A minibinder for a bacterial zinc ribbon protein

The target was a bacterial protein containing a zinc ribbon domain, and the sequence used may represent just one domain of it. Its site spanned strands and loops near the start of the chain and helices further along, mixing nonpolar side chains with charged ones.

The target sequence: MMIKCDRCGHEGDGEEFRVIGNVMCCGPLVFRACPSCGNPVICDRQEMREEVENTARDISRRIEAAIQCGDASQARELLKDLSFLNQCLNLDAISDYVREKKREINRLERASASS

The starting binder, a helical protein of 84 residues: GARRMLRKMKELYEKAERGGGVSEEEIDRAFRRMARWAGRNPSFKNLAPPFFAAARRWRSSREEAIELLRELIPVFEEILKEQQ

Co-folded model of the target and the binder:
């Protein structure tokens, strides 16, 4: 098994990377330490990405629900989470969604303040 | 820092395992705070996705979220050792 460190670029056989832990309930995720820099690396990046994408979809659904209920505060907090998660995904579609929902939440907050 | 975050992880795990009155919203907020903190710290950034997943899974299975936290604590401890 070939592993490449995403911090320093060290590449080597998986046995060179010491296992530091396992996370089984998100799918089998094995964390290993880079022998050169100590950076934790994940051996199954595809499964991790799918879990993160599922999480992003869940956050989006909750944002829509909060806006529908008029809860601008919760919608804004969830939007911050989605923006932060997108730093890991780096998807333009999510960036566009965040920009659009910021405007919608701002309108909702103005409507609430006028009441 | 990192040691304070680890202490908070352990405290949350112990409280949740005991079945104390930790609300769903409180747990969700804690996991999201942990995820945001991890993503801002280069040595811990690869822990951010599991923390967000824990927040999502708490709503469907408390046991899975607690188990995820239990599994993440020793990983966090090993990362701290590498920084010393």
């Amino acid at each position: 098994m070939m592993i490449k460190c995403d911090r320093c670029g060290h590449e080597g056989d998986g046995e060179e990377f010491r296992v530091i832990g396992n996370v089984m309930c998100c799918g089998p995720l094995v964390f290993r330490a880079c022998p050169s820099c100590g950076n934790p690396v994940i051996c199954d990046r595809q499964e991790m990405r799918e879990e993160v994408e599922n999480t992003a979809r869940d956050i989006s659904r909750r944002i829509e629900a909060a806006i529908q209920c008029g809860d601008a505060s919760q919608a804004r907090e969830l939007l911050k989470d989605l923006s932060f998660l997108n730093q890991c995904l780096n998807l333009d579609a999510i960036s566009d969604y965040v920009r659009e929902k910021k405007r919608e939440i701002n309108r909702l907050e103005r409507a609430s303040a006028s009441s | 820092g990192a040691r304070r975050m680890l202490r908070k992880m352990k405290e949350l795990y112990e409280k949740a395992e005991r079945g104390g009155g930790v609300s769903e919203e409180e747990i969700d907020r804690a996991f999201r705070r942990m995820a945001r903190w991890a993503g801002r710290n280069p040595s811990f950034k690869n822990l951010a996705p599991p923390f967000f997943a824990a927040a999502r899974r708490w709503r469907s299975s408390r046991e899975e979220a607690i188990e995820l936290l239990r599994e993440l604590i020793p990983v966090f401890e090993e990362i701290l050792k590498e920084q010393q």

All structures and outcomes here were computed, so each change in binding is a prediction rather than a measurement. The starting design had no reliably modelled position on the target. Each variant made one edit to the best design so far, which at first was this starting binder.

P50->F, in the binder's third helix, was predicted to strengthen binding. The binder now settled into a definite position, with the phenylalanine against the target's C26, L29, F31 and I42. A large nonpolar ring suited that oily patch and probably served as an anchor, though removing proline may also have helped the helix. The edit was carried forward.

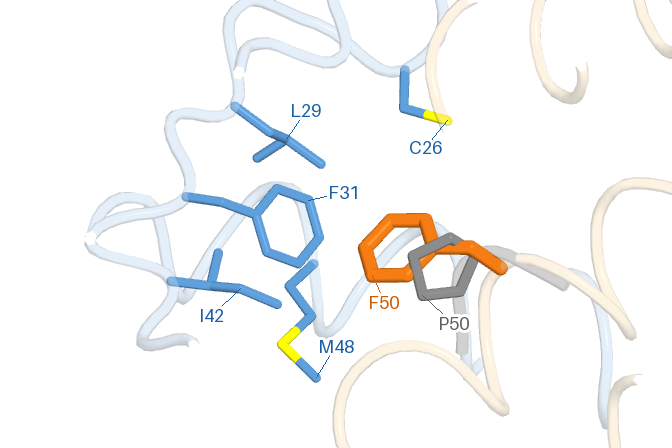
P50->F with the target's C26, L29, F31, I42 and M48, showing the old side chain in gray, the new one in orange and target residues in blue. Each close-up shows one of several predicted models, with close polar atoms joined by dashes; the discussion ignores those that don't recur across predictions.

F50->E, at the same position, was predicted to weaken binding. The packing on the target's C26, L29, F31 and I42 gave way to a model in which the binder's placement was again uncertain. Burying a carboxylate among nonpolar groups is costly, which likely explained the loss. Phenylalanine stayed.

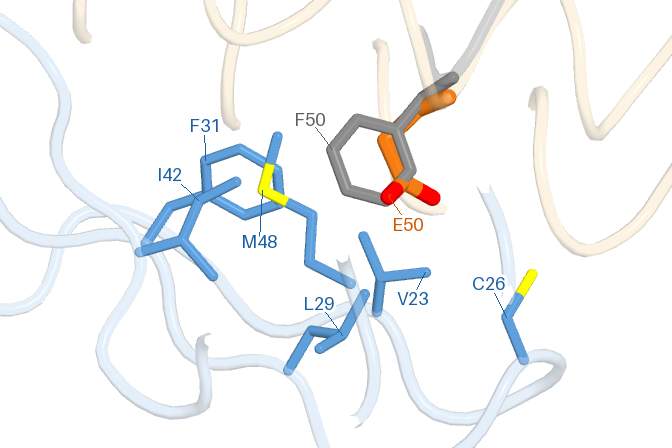
F50->E with the target's V23, C26, L29, F31, I42 and M48.

With R32->E, in the second helix, predicted binding weakened. The arginine had formed a salt bridge to the target's D81, and with glutamate the binder could no longer be placed reliably. Turning an attraction into a likely repulsion was the simplest explanation, and R32 was retained.

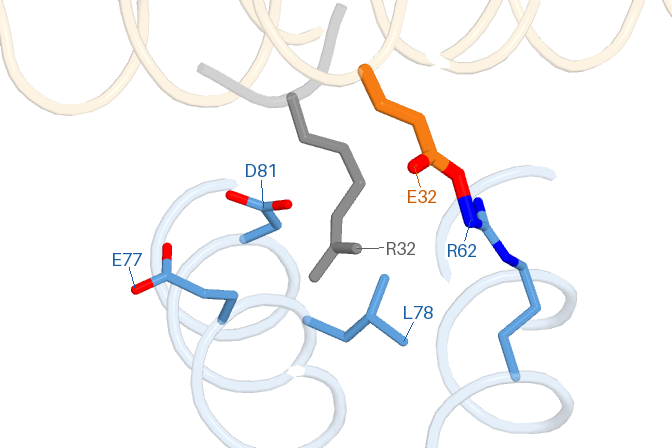
R32->E with the target's R62, E77, L78 and D81.

A53->I, in the third helix, was predicted to strengthen binding. Both side chains rested on the target's E51, but their neighbours shifted. The binder's F50 now also reached the target's V23 and M48, while its P49 traded the target's V52 for M48. The bulkier isoleucine may have seated the helix more snugly. This variant became the best design so far.

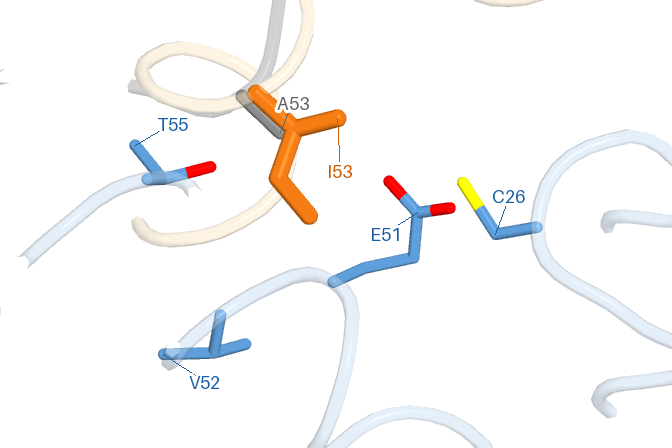
A53->I with the target's C26, E51, V52 and T55.

R36->F, in the second helix, left predicted binding about the same. Arginine had paired with the target's D81 and lain against its F84, whereas phenylalanine touched both without a salt bridge. Added packing, including the binder's A48 on the target's F84, may have offset the lost charge pair. The edit was not adopted.

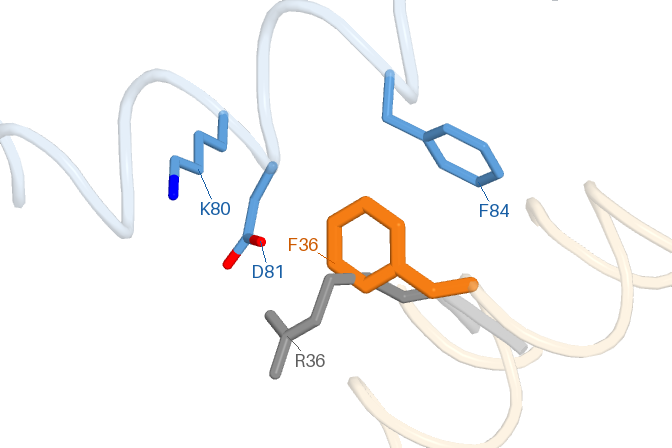
R36->F with the target's K80, D81 and F84.

L47->Y, in the third helix, was predicted to weaken binding greatly. Tyrosine kept leucine's contact with the target's F31 and also reached its P40. However, the binder's N46 lost a hydrogen bond to the target's D6, and its R56 lost a salt bridge to the target's E51. The larger ring may have nudged the helix out of place, so leucine remained.

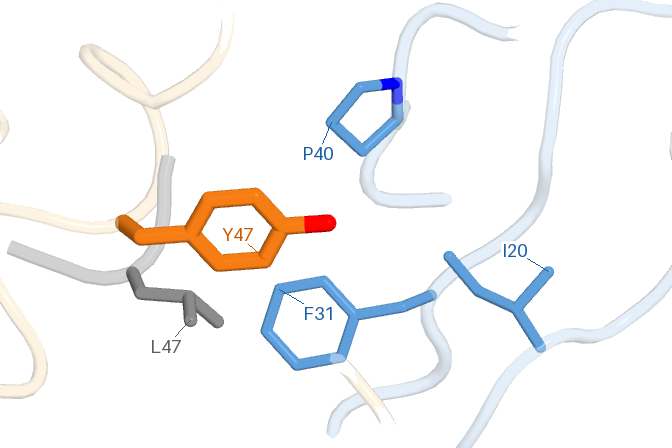
L47->Y with the target's I20, F31 and P40.

The charge reversal R59->E, further along that helix, weakened predicted binding. Arginine had made a salt bridge to the target's D58, despite lying near the target's positive R61 and R62. Glutamate instead put a negative charge beside D58, and the binder's R56 lost its hydrogen bond to the target's T55. The acidic partner apparently mattered more than the basic neighbours, and R59 was kept.

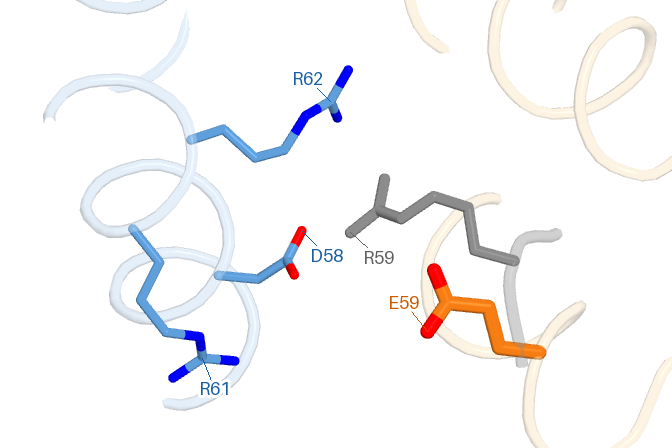
R59->E with the target's D58, R61 and R62.

For L72->Q, in the fourth helix, the prediction was much weaker binding. Leucine had only grazed the target's V23, and glutamine lay against its F31, while the binder's E71 lost its packing on the target's C25. These modest changes did not explain so large an effect. Leucine may have been supporting the binder's own fold, and it stayed.

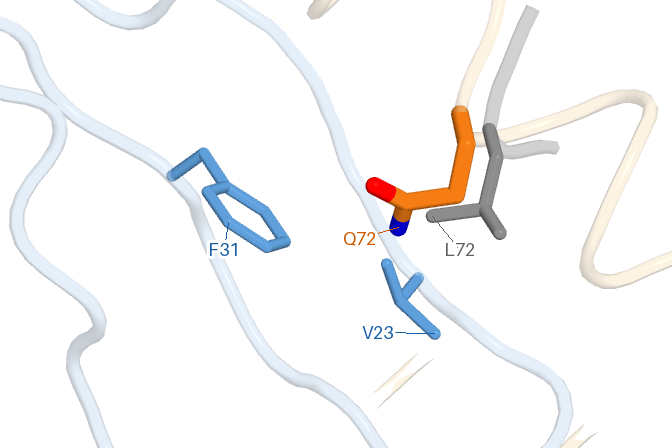
L72->Q with the target's V23 and F31.

F50->E, now made with I53 present, was again predicted to weaken binding. Phenylalanine had covered the target's V23, C26, L29, F31, I42 and M48, of which glutamate kept only F31 and M48. The binder's R57 also lost its hydrogen bond to the backbone of the target's C25. The binder held a position this time, but the acid still seemed a poor match for the patch and was discarded.

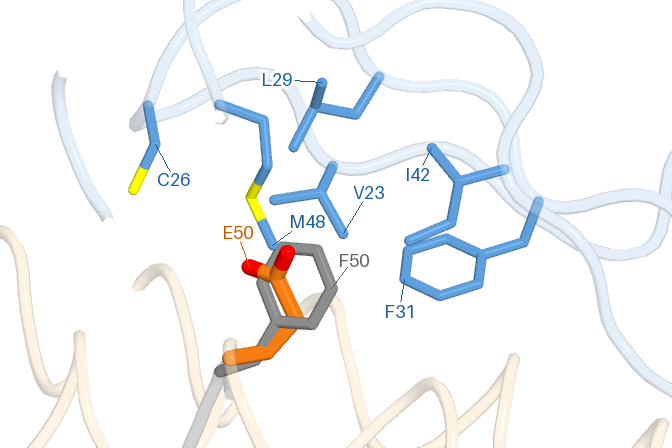
F50->E in the I53 design, with the target's V23, C26, L29, F31, I42 and M48.

Weaker binding was also predicted for R56->Q, in the third helix. Glutamine still hydrogen-bonded to the target's T55 and touched its D58, but gave up the salt bridge to its E51 and the packing on its N54. Arginine's charge and reach probably suited this acidic stretch better, and it remained.

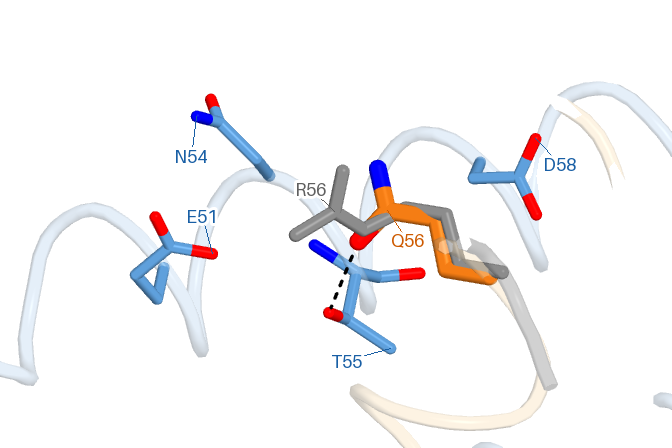
R56->Q with the target's E51, N54, T55 and D58.

S43->N, in the loop between the second and third helices, made little difference to predicted binding. Serine had only brushed the target's R7 and P40, while asparagine formed a hydrogen bond to R7. Such a bond may gain little where water can satisfy the same groups. Serine was left in place.

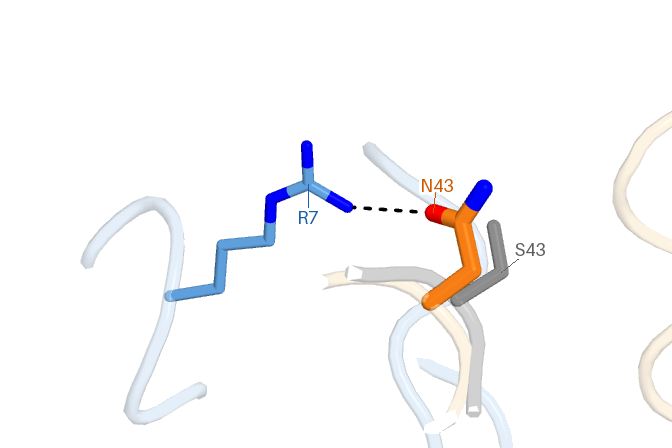
S43->N with the target's R7.

F50->A, back in the third helix, was predicted to weaken binding sharply. Alanine made no lasting contact with the target, leaving the patch around its L29, F31 and I42 without the ring. New salt bridges from the binder's R36 to the target's E77 and from its K45 to the target's D6 did not compensate. Being nonpolar was apparently not enough without bulk, and F50 stayed.

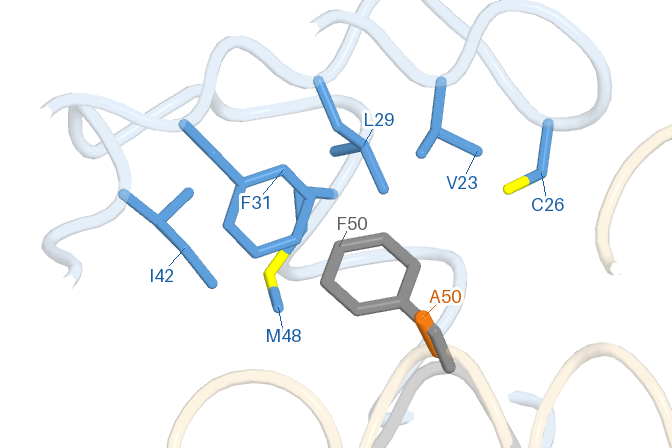
F50->A with the target's V23, C26, L29, F31, I42 and M48.

G39->P, late in the second helix, brought a large drop in predicted binding. Glycine had lightly touched the target's Q87, and proline made no stable contact. Further off, the binder's P49, R56 and R59 lost their links to the target's C88, T55 and D58, respectively. Proline restricts the backbone and lacks an amide hydrogen, so it may have distorted the helix and shifted what followed. Glycine was retained.

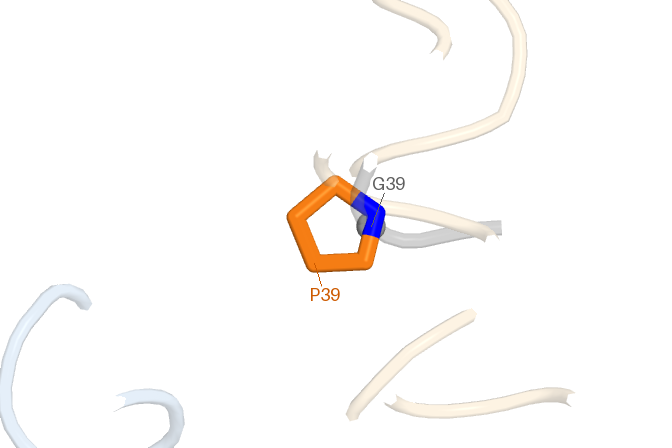
G39->P, with no target residue close enough to be drawn.

F52->M, in the third helix, was predicted to weaken binding. Phenylalanine had rested on the target's D81, F84 and L85, and methionine kept D81 and L85 but no longer met F84. The slender, flexible chain probably fitted this surface less well. The edit was dropped.

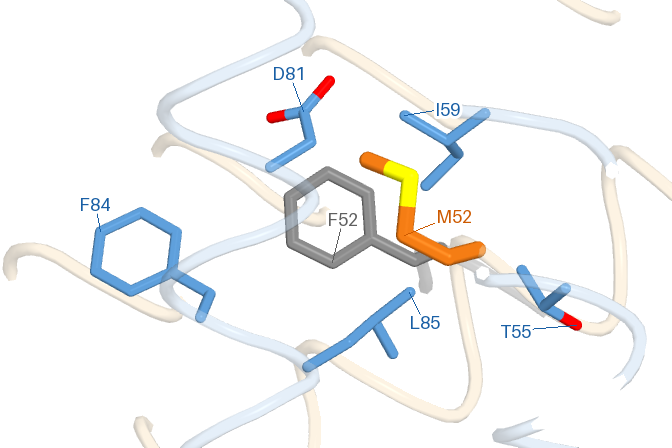
F52->M with the target's T55, I59, D81, F84 and L85.

F52->L was predicted to strengthen binding greatly. Leucine touched the same target residues as phenylalanine, D81, F84 and L85, so its own partners did not explain the gain. Elsewhere, the binder's R36 added a salt bridge to the target's E77, and its N46 packed on the target's C88. A compact, branched side chain may have let the helices settle together while keeping the F84 contact that methionine lost. This became the best design so far.

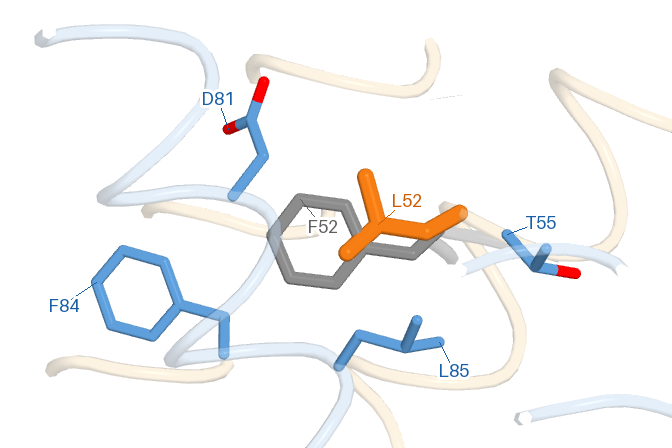
F52->L with the target's T55, D81, F84 and L85.

R36->Y, in the second helix, weakened predicted binding severely. Arginine now bridged the target's E77 and D81. Tyrosine kept the packing on the target's F84 and made hydrogen bonds to its D81 and the backbone there and at K80, but both bridges went, as did that between the binder's D28 and the target's R62. Phenylalanine had been tolerated earlier, so either the hydroxyl fitted poorly or arginine had become more valuable alongside L52. R36 stayed.

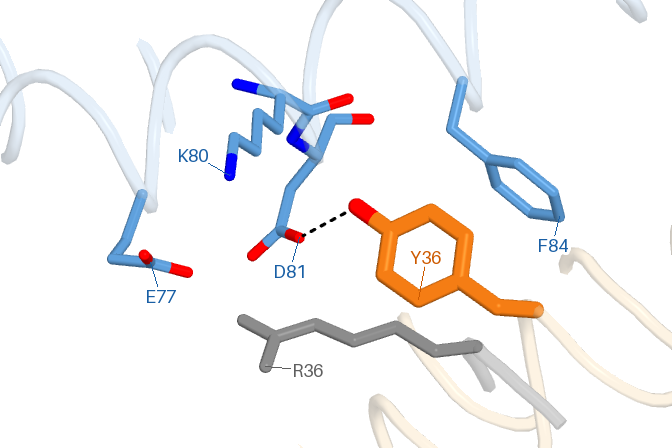
R36->Y with the target's E77, K80, D81 and F84.

With K45->E, early in the third helix, predicted binding was essentially unchanged. Lysine's link to the target's Q87 had been a backbone hydrogen bond, and glutamate packed on Q87 instead, as did the binder's P49. Charge seemed to matter little here, and the edit was not carried forward.

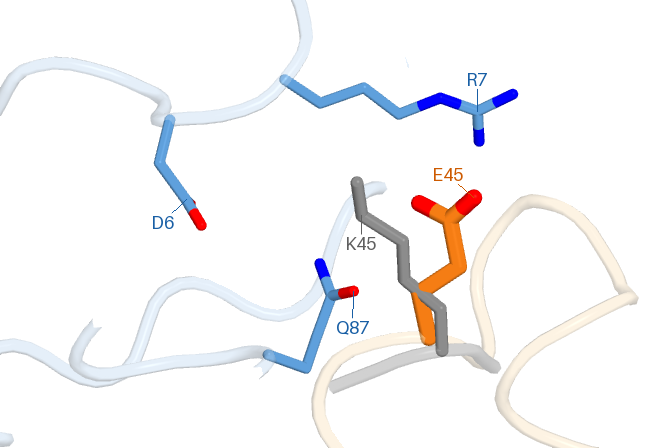
K45->E with the target's D6, R7 and Q87.

E71->K, in the fourth helix, was predicted to weaken binding. Glutamate had packed on the target's V23 and M24 and hydrogen-bonded to the backbone of M24 and C25. Lysine touched the target's N22 and V23 and kept a bond to M24, but not to C25, which the binder's R57 also let go. A carboxylate can accept bonds from successive backbone amides and lysine cannot, a likely reason for the loss. E71 was kept.

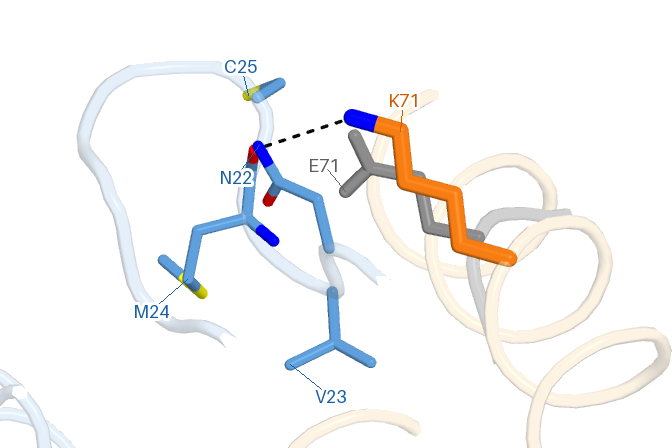
E71->K with the target's N22, V23, M24 and C25.

The best design overall combined P50->F, A53->I and F52->L. It had a confidently modelled interface and was predicted to bind far more strongly than the start.

Its sequence: GARRMLRKMKELYEKAERGGGVSEEEIDRAFRRMARWAGRNPSFKNLAPFFLIAARRWRSSREEAIELLRELIPVFEEILKEQQ

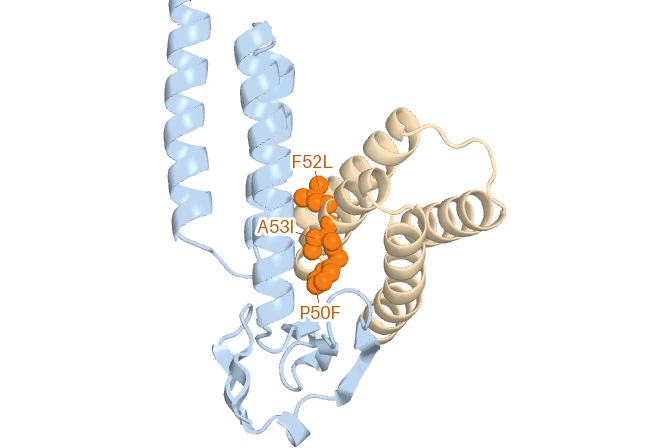
The whole final complex, with the target in pale blue, the binder in pale orange and side chains that differ from the start as orange spheres.

The predictions favored a binder whose third helix supplied well-fitted nonpolar side chains. Position 50 called for a large ring on the target's C26, L29, F31, I42 and M48. Position 52 did best with leucine against the target's F84 and L85, position 53 with isoleucine by its E51, and position 47 with leucine on its F31.

Around that core, the predictions favored arginines facing the target's acids: the binder's R32 to D81, R36 to E77 and D81, R56 to E51, and R59 to D58. On the fourth helix, they favored glutamate at 71 for the backbone of the target's M24 and C25, with leucine beside it at 72. Binder positions 43 and 45 tolerated the edits tried.

The choices predicted to be worth avoiding were a small or acidic residue at 50, methionine at 52, tyrosine at 36 or 47, proline at 39, glutamine at 56 or 72, and reversed charges at 32, 59 or 71.